Biochemist: The target is a thioredoxin family protein from Bacteroidota, possibly a single domain of it.

Target sequence: MKIAKGYKNDKMEFKPLENTSQLEKIGEATGTNIIFKHNTTCPISKSVKQKLEQEGDLLPPNTPVFILDLLSHRDISNEVAERFDVPHQSPQLLLIKDGKSIYDEALYDISAKGVADALETSR

Starting minibinder, 77 residues: MSKEAEKRLKELRKLARELYEKKFKSPKLFERMLEDDVNFVIENYIEEVETKGEASDEFWKKQTKDMLDNLEDNPGQ

The two are predicted to dock like this:
Amino acid sequence: MKIAKGYKNDKMEFKPLENTSQLEKIGEATGTNIIFKHNTTCPISKSVKQKLEQEGDLLPPNTPVFILDLLSHRDISNEVAERFDVPHQSPQLLLIKDGKSIYDEALYDISAKGVADALETSR
Amino acid sequence: MSKEAEKRLKELRKLARELYEKKFKSPKLFERMLEDDVNFVIENYIEEVETKGEASDEFWKKQTKDMLDNLEDNPGQ
Repeated sequence: MKIAKGYKNDKMEFKPLENTSQLEKIGEATGTNIIFKHNTTCPISKSVKQKLEQEGDLLPPNTPVFILDLLSHRDISNEVAERFDVPHQSPQLLLIKDGKSIYDEALYDISAKGVADALETSR
Repeated sequence: MSKEAEKRLKELRKLARELYEKKFKSPKLFERMLEDDVNFVIENYIEEVETKGEASDEFWKKQTKDMLDNLEDNPGQ
């Protein structure tokens, strides 16, 4: 617990994804949103989360990043997989544009650069 | 780290490797996962000793259970 590493990055904020209402809004939104599935007891998820925090400057500033706690919200995780037609992975990142998943990645391949590249391709 | 803790960690590492090898085909991938698992358990161990003075059987059982649960939540490749 003495690992105070949130050393960087005030620019990188995760918004908790805690209810179905938020997910409905993501599905209806025009624009881009990121859903990051995370497990707080999983070392892989911790490593990937730290990587995203360190690479925050690569993310577009106008794309919210929602973090979904898999331990607390398995029902929402199931709905993400169904609504966006992306089979579950843990950890997993989804890039949602205009209510559709246009990019997803899992495990150690999750990166801010991957998201940025996907956004560039989707122009 | 005590001799007991080193033995427990070695047992955990052996179990994790066995399960990862069955589920993930890339040695580079599962070796990285093992390294992260081991480091996480060591960090938890240090904190447990600092706050409670020792790492009980309950602590080690929780580390093992969390590892198994995480592996189950991960569909593999």

Where do they meet?

Structural biologist: The binder's second helix lies against target Pro43, Ile44, Lys46, Leu107 and Tyr108. Its third helix and tail reach target Thr41, Cys42, Arg74 and the loop from His88 to Ser90. All structures and outcomes are computed rather than measured, with each effect judged by comparing predicted interfaces.

Biochemist: What does changing the binder by L29W+F40K+P75D do?

Structural biologist: In helix 2, Leu29 rests on target Tyr108 and Phe40 on target Pro43 and Lys46, while the tail's Pro75 meets target Gln89. The modelled interface deteriorates sharply, leaving no reliable pose. Lys40 might repel target Lys46, but any of the substitutions could be responsible.

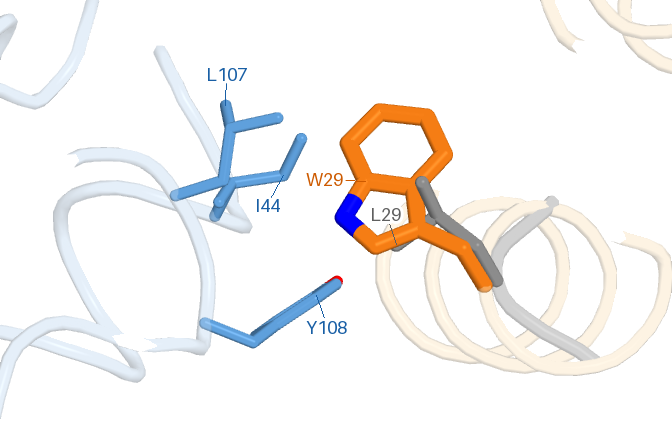
L29W overlaid on the earlier pose, with the old side chain gray, the new one orange, and target Ile44, Leu107 and Tyr108 blue. Dashes in these pictures mark polar contacts in a single prediction; the description keeps to bonds found in a majority of the models.

Biochemist: What about R32N+P75K?

Structural biologist: Arg32, in helix 2, lies against target Tyr108, and Pro75 against target Gln89. This is a far poorer predicted binder than the start, and it cannot be placed confidently. Asparagine may be too short to cover the tyrosine ring.

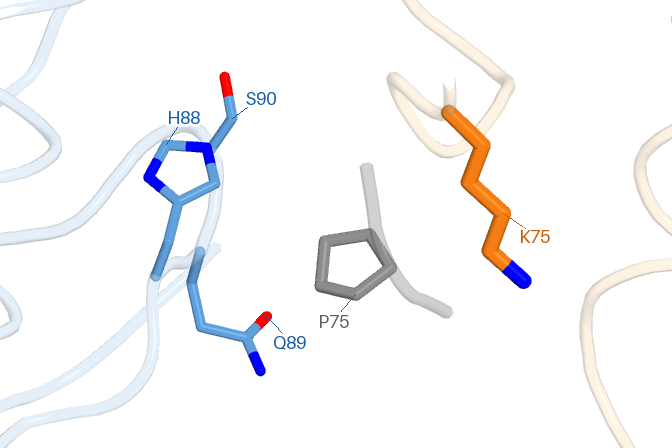
P75K overlaid on the earlier pose, near target His88, Gln89 and Ser90.

Biochemist: And D36N+E43K+D66M?

Structural biologist: Binder Asp36 hydrogen-bonds to target Tyr108, binder Glu43 forms a salt bridge with target Lys46, and Asp66 in helix 3 grazes target Thr41. The modelled interaction gets much weaker, with no dependable pose. Removing these acids could upset both the tyrosine bond and the charge pairing.

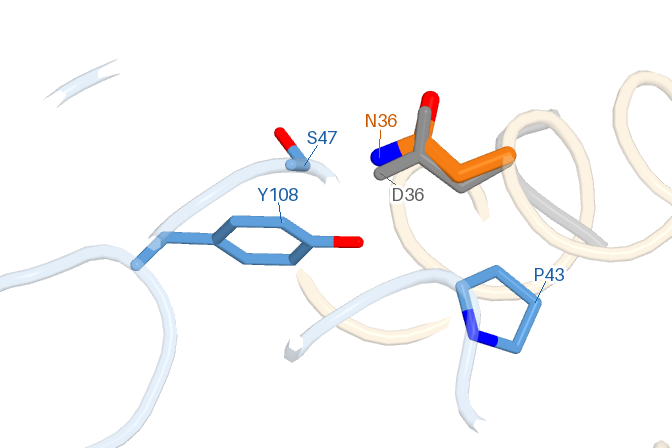
D36N overlaid on the earlier pose, beside target Pro43, Ser47 and Tyr108.

Biochemist: How does L19E+P75A fare?

Structural biologist: Leu19, in helix 1, has no lasting target contact, and Pro75 touches target Gln89. The modelled interface improves greatly, making this the running best. Neither new residue holds a contact, but binder Asp73 now packs against target Ser90, and binder Asn74 against target Leu107. Removing the rigid proline may let the end of helix 3 settle, although Glu19 could contribute.

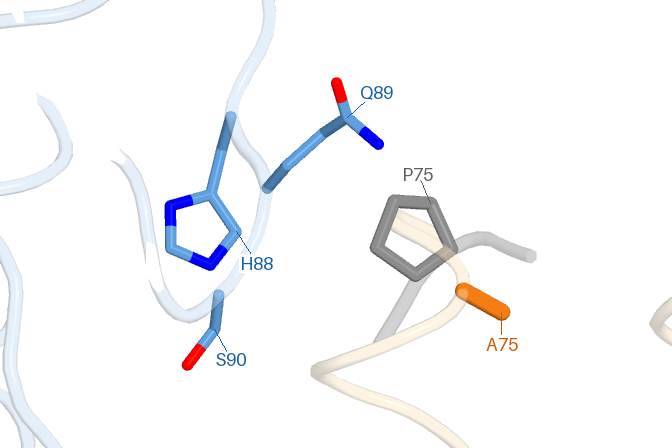
P75A with target His88, Gln89 and Ser90.

Biochemist: On that background, what about M33V+N70L?

Structural biologist: Met33, in helix 2, sits against target Ile44 and Tyr108. Asn70, in helix 3, hydrogen-bonds to target Asn39 and Thr41 and touches Cys42. The variant is far inferior by the score, and its placement is uncertain. Valine lacks methionine's reach and leucine cannot make those bonds, so either loss could matter.

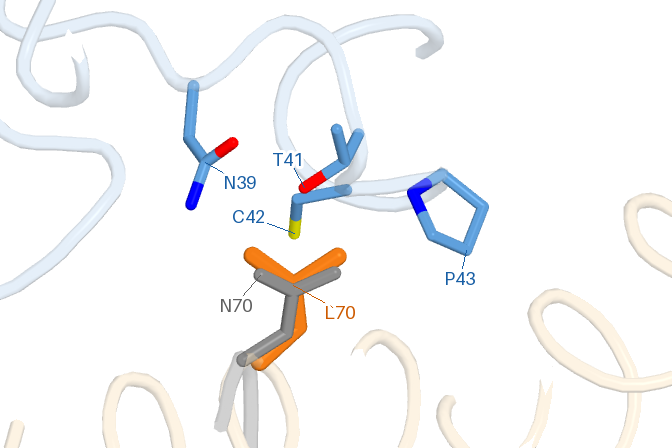
N70L overlaid on the earlier pose, among target Asn39, Thr41, Cys42 and Pro43.

Biochemist: What happens with R32Y+F40E?

Structural biologist: Arg32 contacts target Tyr108, and Phe40 covers target Pro43. The pair is predicted to diminish binding greatly, and no trustworthy pose emerges. A carboxylate is probably a poor replacement for an aromatic face against proline, though its effect is not isolated.

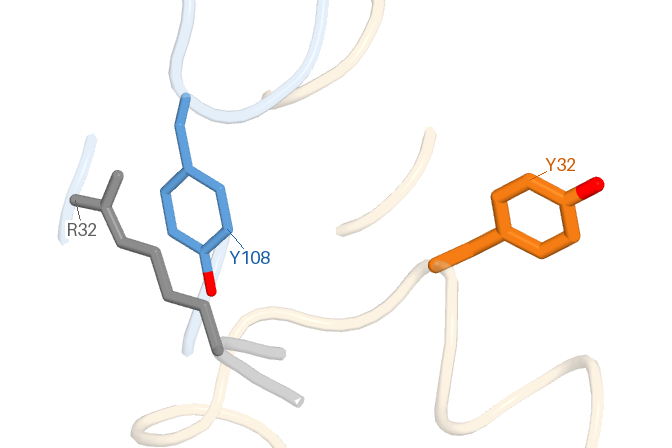
R32Y overlaid on the earlier pose, next to target Tyr108.

Biochemist: And with E48N+N74D?

Structural biologist: Glu48, in helix 2, has no stable target partner, while binder Asn74 leans on target Leu107. The modelled interaction becomes far weaker, with no clear pose. A charge beside that leucine may be costly to shield from water.

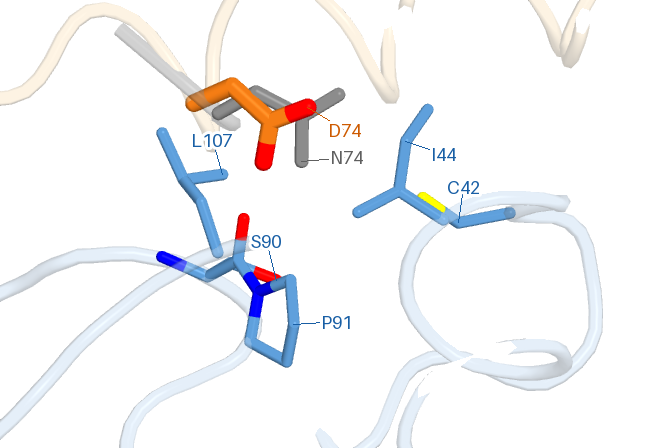
N74D overlaid on the earlier pose, near target Cys42, Ser90 and Leu107.

Biochemist: What does F40L+N74W give?

Structural biologist: The old side chains touch target Pro43 and Leu107, respectively. The result is a much poorer predicted binder whose contacts are uncertain. Tryptophan may overcrowd the space asparagine occupies, and leucine may cover the proline less well.

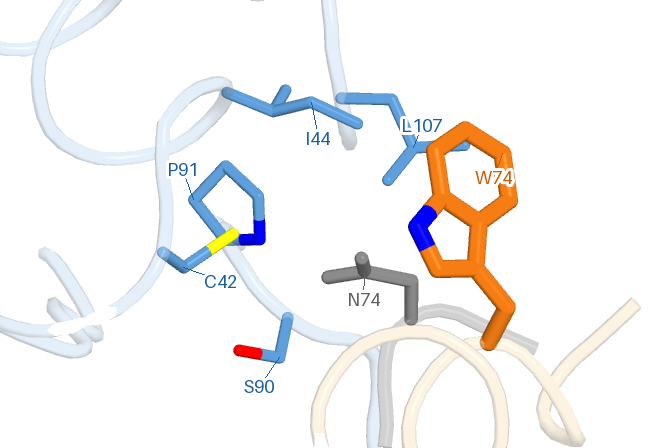
N74W with target Cys42, Ile44, Ser90, Pro91 and Leu107.

Biochemist: How about R32L+F40S?

Structural biologist: These replace the binder's contacts with target Tyr108 and Pro43. By the score, the variant is far inferior to the running best. It has no reliable pose, plausibly because both shorter side chains offer less packing surface.

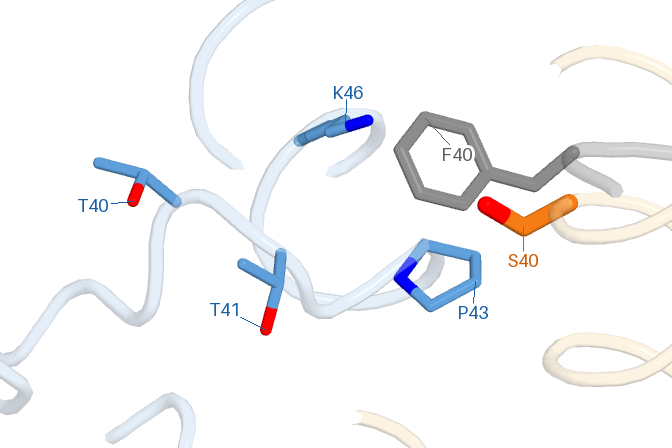
F40S with target Thr40, Thr41, Pro43 and Lys46.

Biochemist: What follows from D37H+G76K?

Structural biologist: Asp37, in helix 2, only brushes target Pro43 and Ile44, as the tail's Gly76 does target His88. The pair is predicted to boost binding greatly and becomes the running best. His37 packs against target Pro43, and Lys76 against target Pro87 and Gln89. The backbone of binder Asp73, Asn74 and Gln77 gains hydrogen bonds to target Ser90, Gln89 and His88, respectively, though Asp73's side chain loses its Ser90 bond. A ring against proline and a better anchored tail could both help.

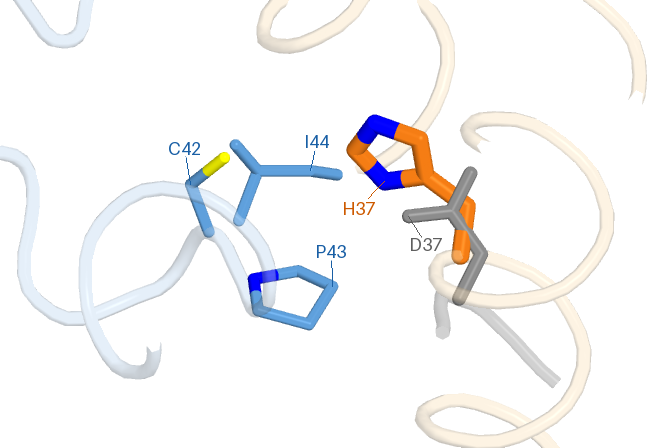
D37H with target Cys42, Pro43 and Ile44.

Biochemist: From there, what does E50K+K76N do?

Structural biologist: Glu50, in helix 2, makes no persistent contact, whereas Lys76 lies along target Pro87 and Gln89. The modelled interface deteriorates. Asn76 keeps only the Gln89 contact, and the recently gained backbone bonds disappear, although binder Asp73 regains its side-chain bond to target Ser90. The tail may be seated less well, or the charge reversal at binder position 50 may act indirectly.

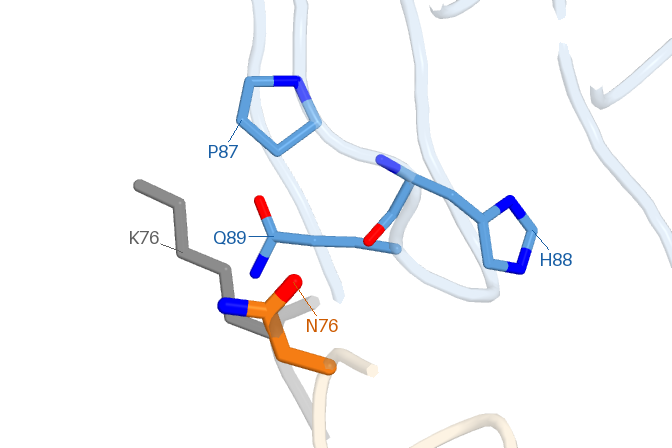
K76N with target Pro87, His88 and Gln89.

Biochemist: And E21G+V41A+K76G?

Structural biologist: Binder Glu21 in helix 1 and Val41 in helix 2 lack steady contacts, and Lys76 again starts against target Pro87 and Gln89. This variant is superior by the score and is carried forward as the running best. None of the new residues holds a contact. Binder Leu29 gains packing on target Leu107 and Asp73 on target His88, while Asn70 trades its bonds to target Asn39 and Thr41 for one to the Ser90 backbone. That suggests a subtle resettling, but the contacts do not reveal which substitution causes it.

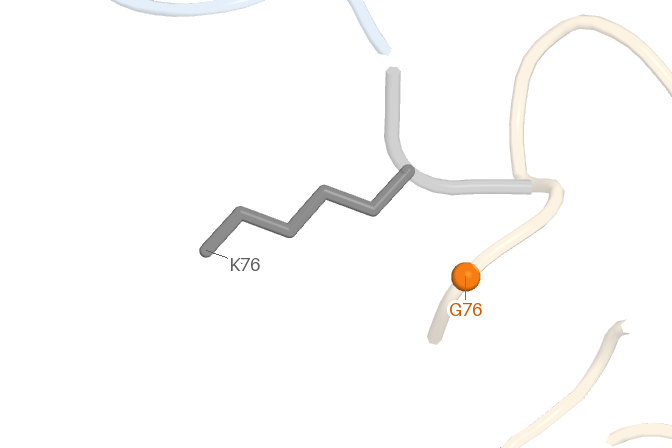
K76G with the old binder overlaid on the new pose and no target residue near enough to draw.

Biochemist: What about D36Q+F40K+D73N?

Structural biologist: Asp36 bonds to target Tyr108, and Phe40 covers target Pro43 and Lys46. Asp73 forms a salt bridge with target Arg74 and a hydrogen bond with target His88. The modelled interaction gets much weaker, and the binder adopts a different pose. Gln36 bonds to the backbone of target Tyr108 and Asp109, Lys40 moves onto that tyrosine, and Asn73 merely skims target Asn39. Several anchors seem to be lost together.

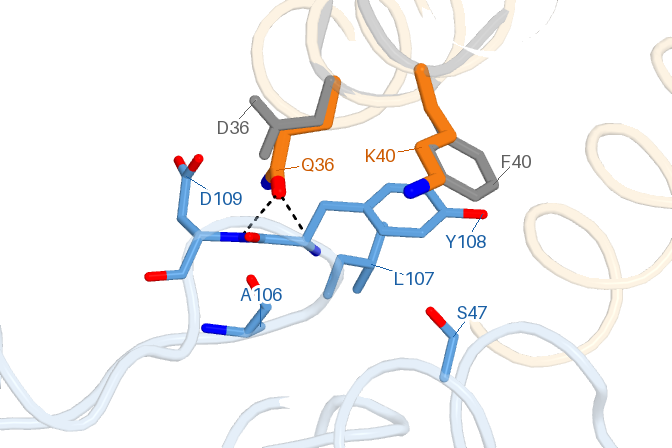
D36Q+F40K with the old binder overlaid on the new pose, near target Leu107, Tyr108 and Asp109.

Biochemist: How does D36A+H37I+D73A compare?

Structural biologist: The main target partners here are Tyr108 for Asp36, Pro43 for His37, and Arg74 and His88 for Asp73. The modelled interface deteriorates severely, and no pose is convincing. Alanine cannot replace either aspartate's polar bonds, which probably contributes.

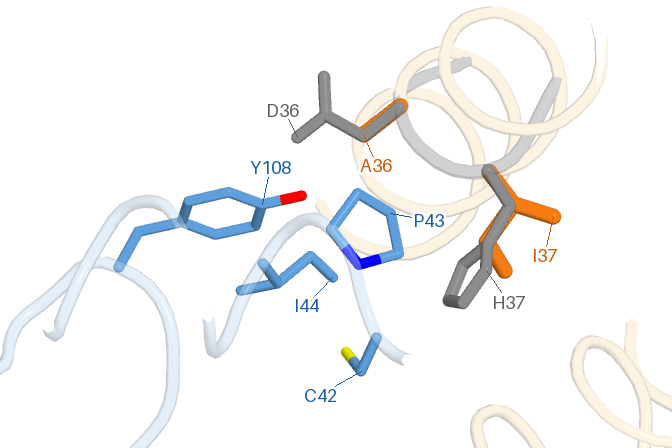
D36A+H37I overlaid on the earlier pose, beside target Pro43, Ile44 and Tyr108.

Biochemist: And H37V+N70H?

Structural biologist: His37 rests on target Pro43, while Asn70 touches target Cys42 and bonds to the Ser90 backbone. This is a far poorer predicted binder, with no settled placement. Valine may cover the proline poorly, or histidine may be too bulky for asparagine's niche.

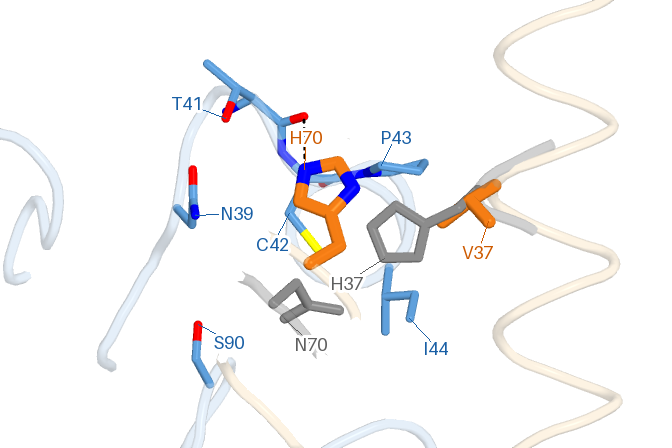
H37V+N70H with target Thr41, Cys42, Pro43 and Ser90.

Biochemist: What comes of L29I+R32K+D66N?

Structural biologist: Leu29 touches target Leu107 and Tyr108, Arg32 packs against that tyrosine and bonds to it through its backbone, and Asp66 meets target Thr41. The score is essentially unchanged, so the running best stays. Ile29 barely reaches Leu107, but Lys32 and Asn66 preserve their packing, and the backbone of binder Met33 gains a bond to Tyr108. These similar side chains appear to keep enough of the fit.

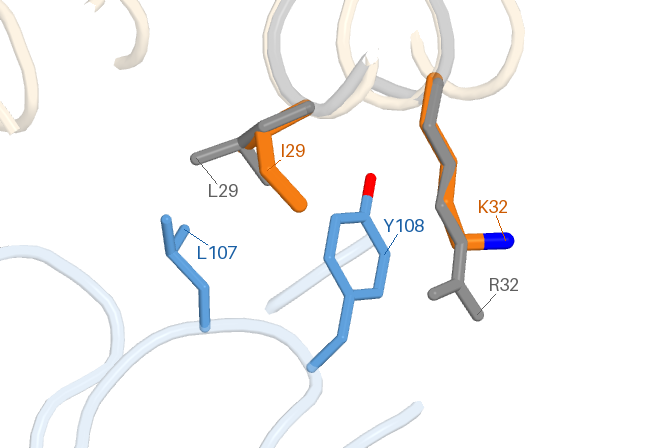
L29I+R32K with target Leu107 and Tyr108.

Biochemist: What does D66S+D73N do?

Structural biologist: Asp66 lies against target Thr41, and Asp73 engages target Arg74, His88 and Ser90. Together, the substitutions are predicted to diminish binding greatly. Ser66 gains hydrogen bonds to Thr41, but Asn73 retains only packing against His88. Losing the salt bridge and the histidine bond is the likelier cause, since a neutral residue at binder position 66 is tolerated in the previous variant.

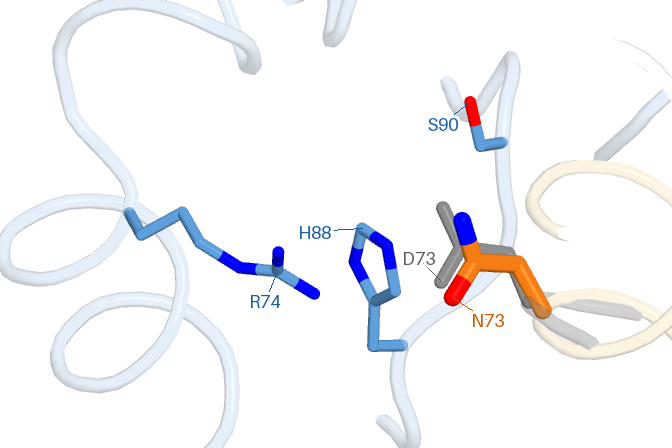
D73N with target Arg74, His88 and Ser90.

Biochemist: And L29E+R32Y+N74R?

Structural biologist: Leu29 and Arg32 cover the target's Leu107 and Tyr108 patch. Binder Asn74 bonds to target Gln89 and the Ser90 backbone, and also touches Leu107. The variant is far inferior by the score and cannot be positioned reliably. Glutamate probably suits the nonpolar patch poorly, and arginine may not fit where asparagine does.

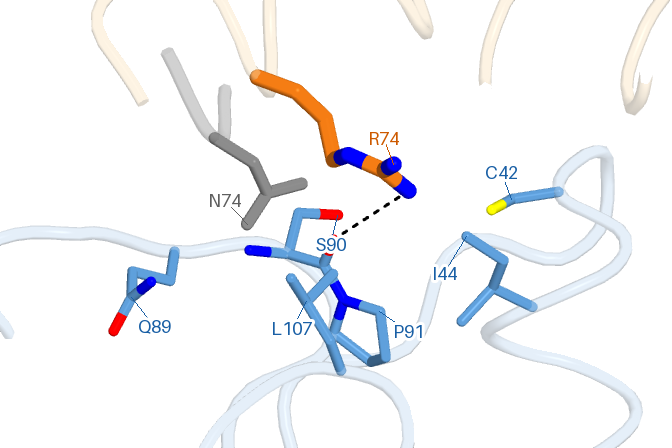
N74R with target Cys42, Gln89, Ser90 and Leu107.

Biochemist: Which design is best overall?

Structural biologist: The one carrying L19E+E21G+D37H+V41A+P75A, with position 76 back to glycine. It is a far better predicted binder than the start, with a confidently modelled interface.

Final sequence: MSKEAEKRLKELRKLAREEYGKKFKSPKLFERMLEDHVNFAIENYIEEVETKGEASDEFWKKQTKDMLDNLEDNAGQ

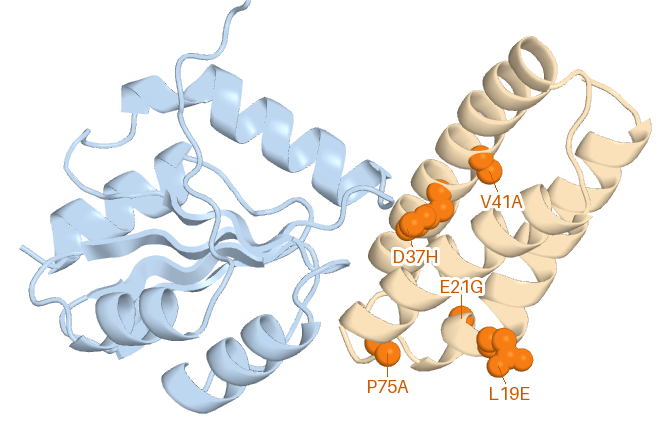
The final complex, with the target pale blue, the binder pale orange, and side chains that differ from the start as orange spheres.

Biochemist: So what does this target want from a binder?

Structural biologist: On helix 2, the predictions favor nonpolar Leu29 and Met33 against target Leu107 and Tyr108, a long positive side chain at position 32, and Asp36 bonding to that tyrosine. They also favor the rings of His37 and Phe40 around target Pro43. On helix 3, they favor the compact amides Asn70 and Asn74 near the target's Ser90 backbone, and negative Asp73 facing target Arg74 and His88, followed by small tail residues at 75 and 76.

Variants that remove the acid at binder position 36 or 73, replace the aromatic ring at 40, or put bulk or charge in place of those asparagines all score much worse. The predictions argue against those changes, though every substitution comes paired with others, so each preference remains an inference.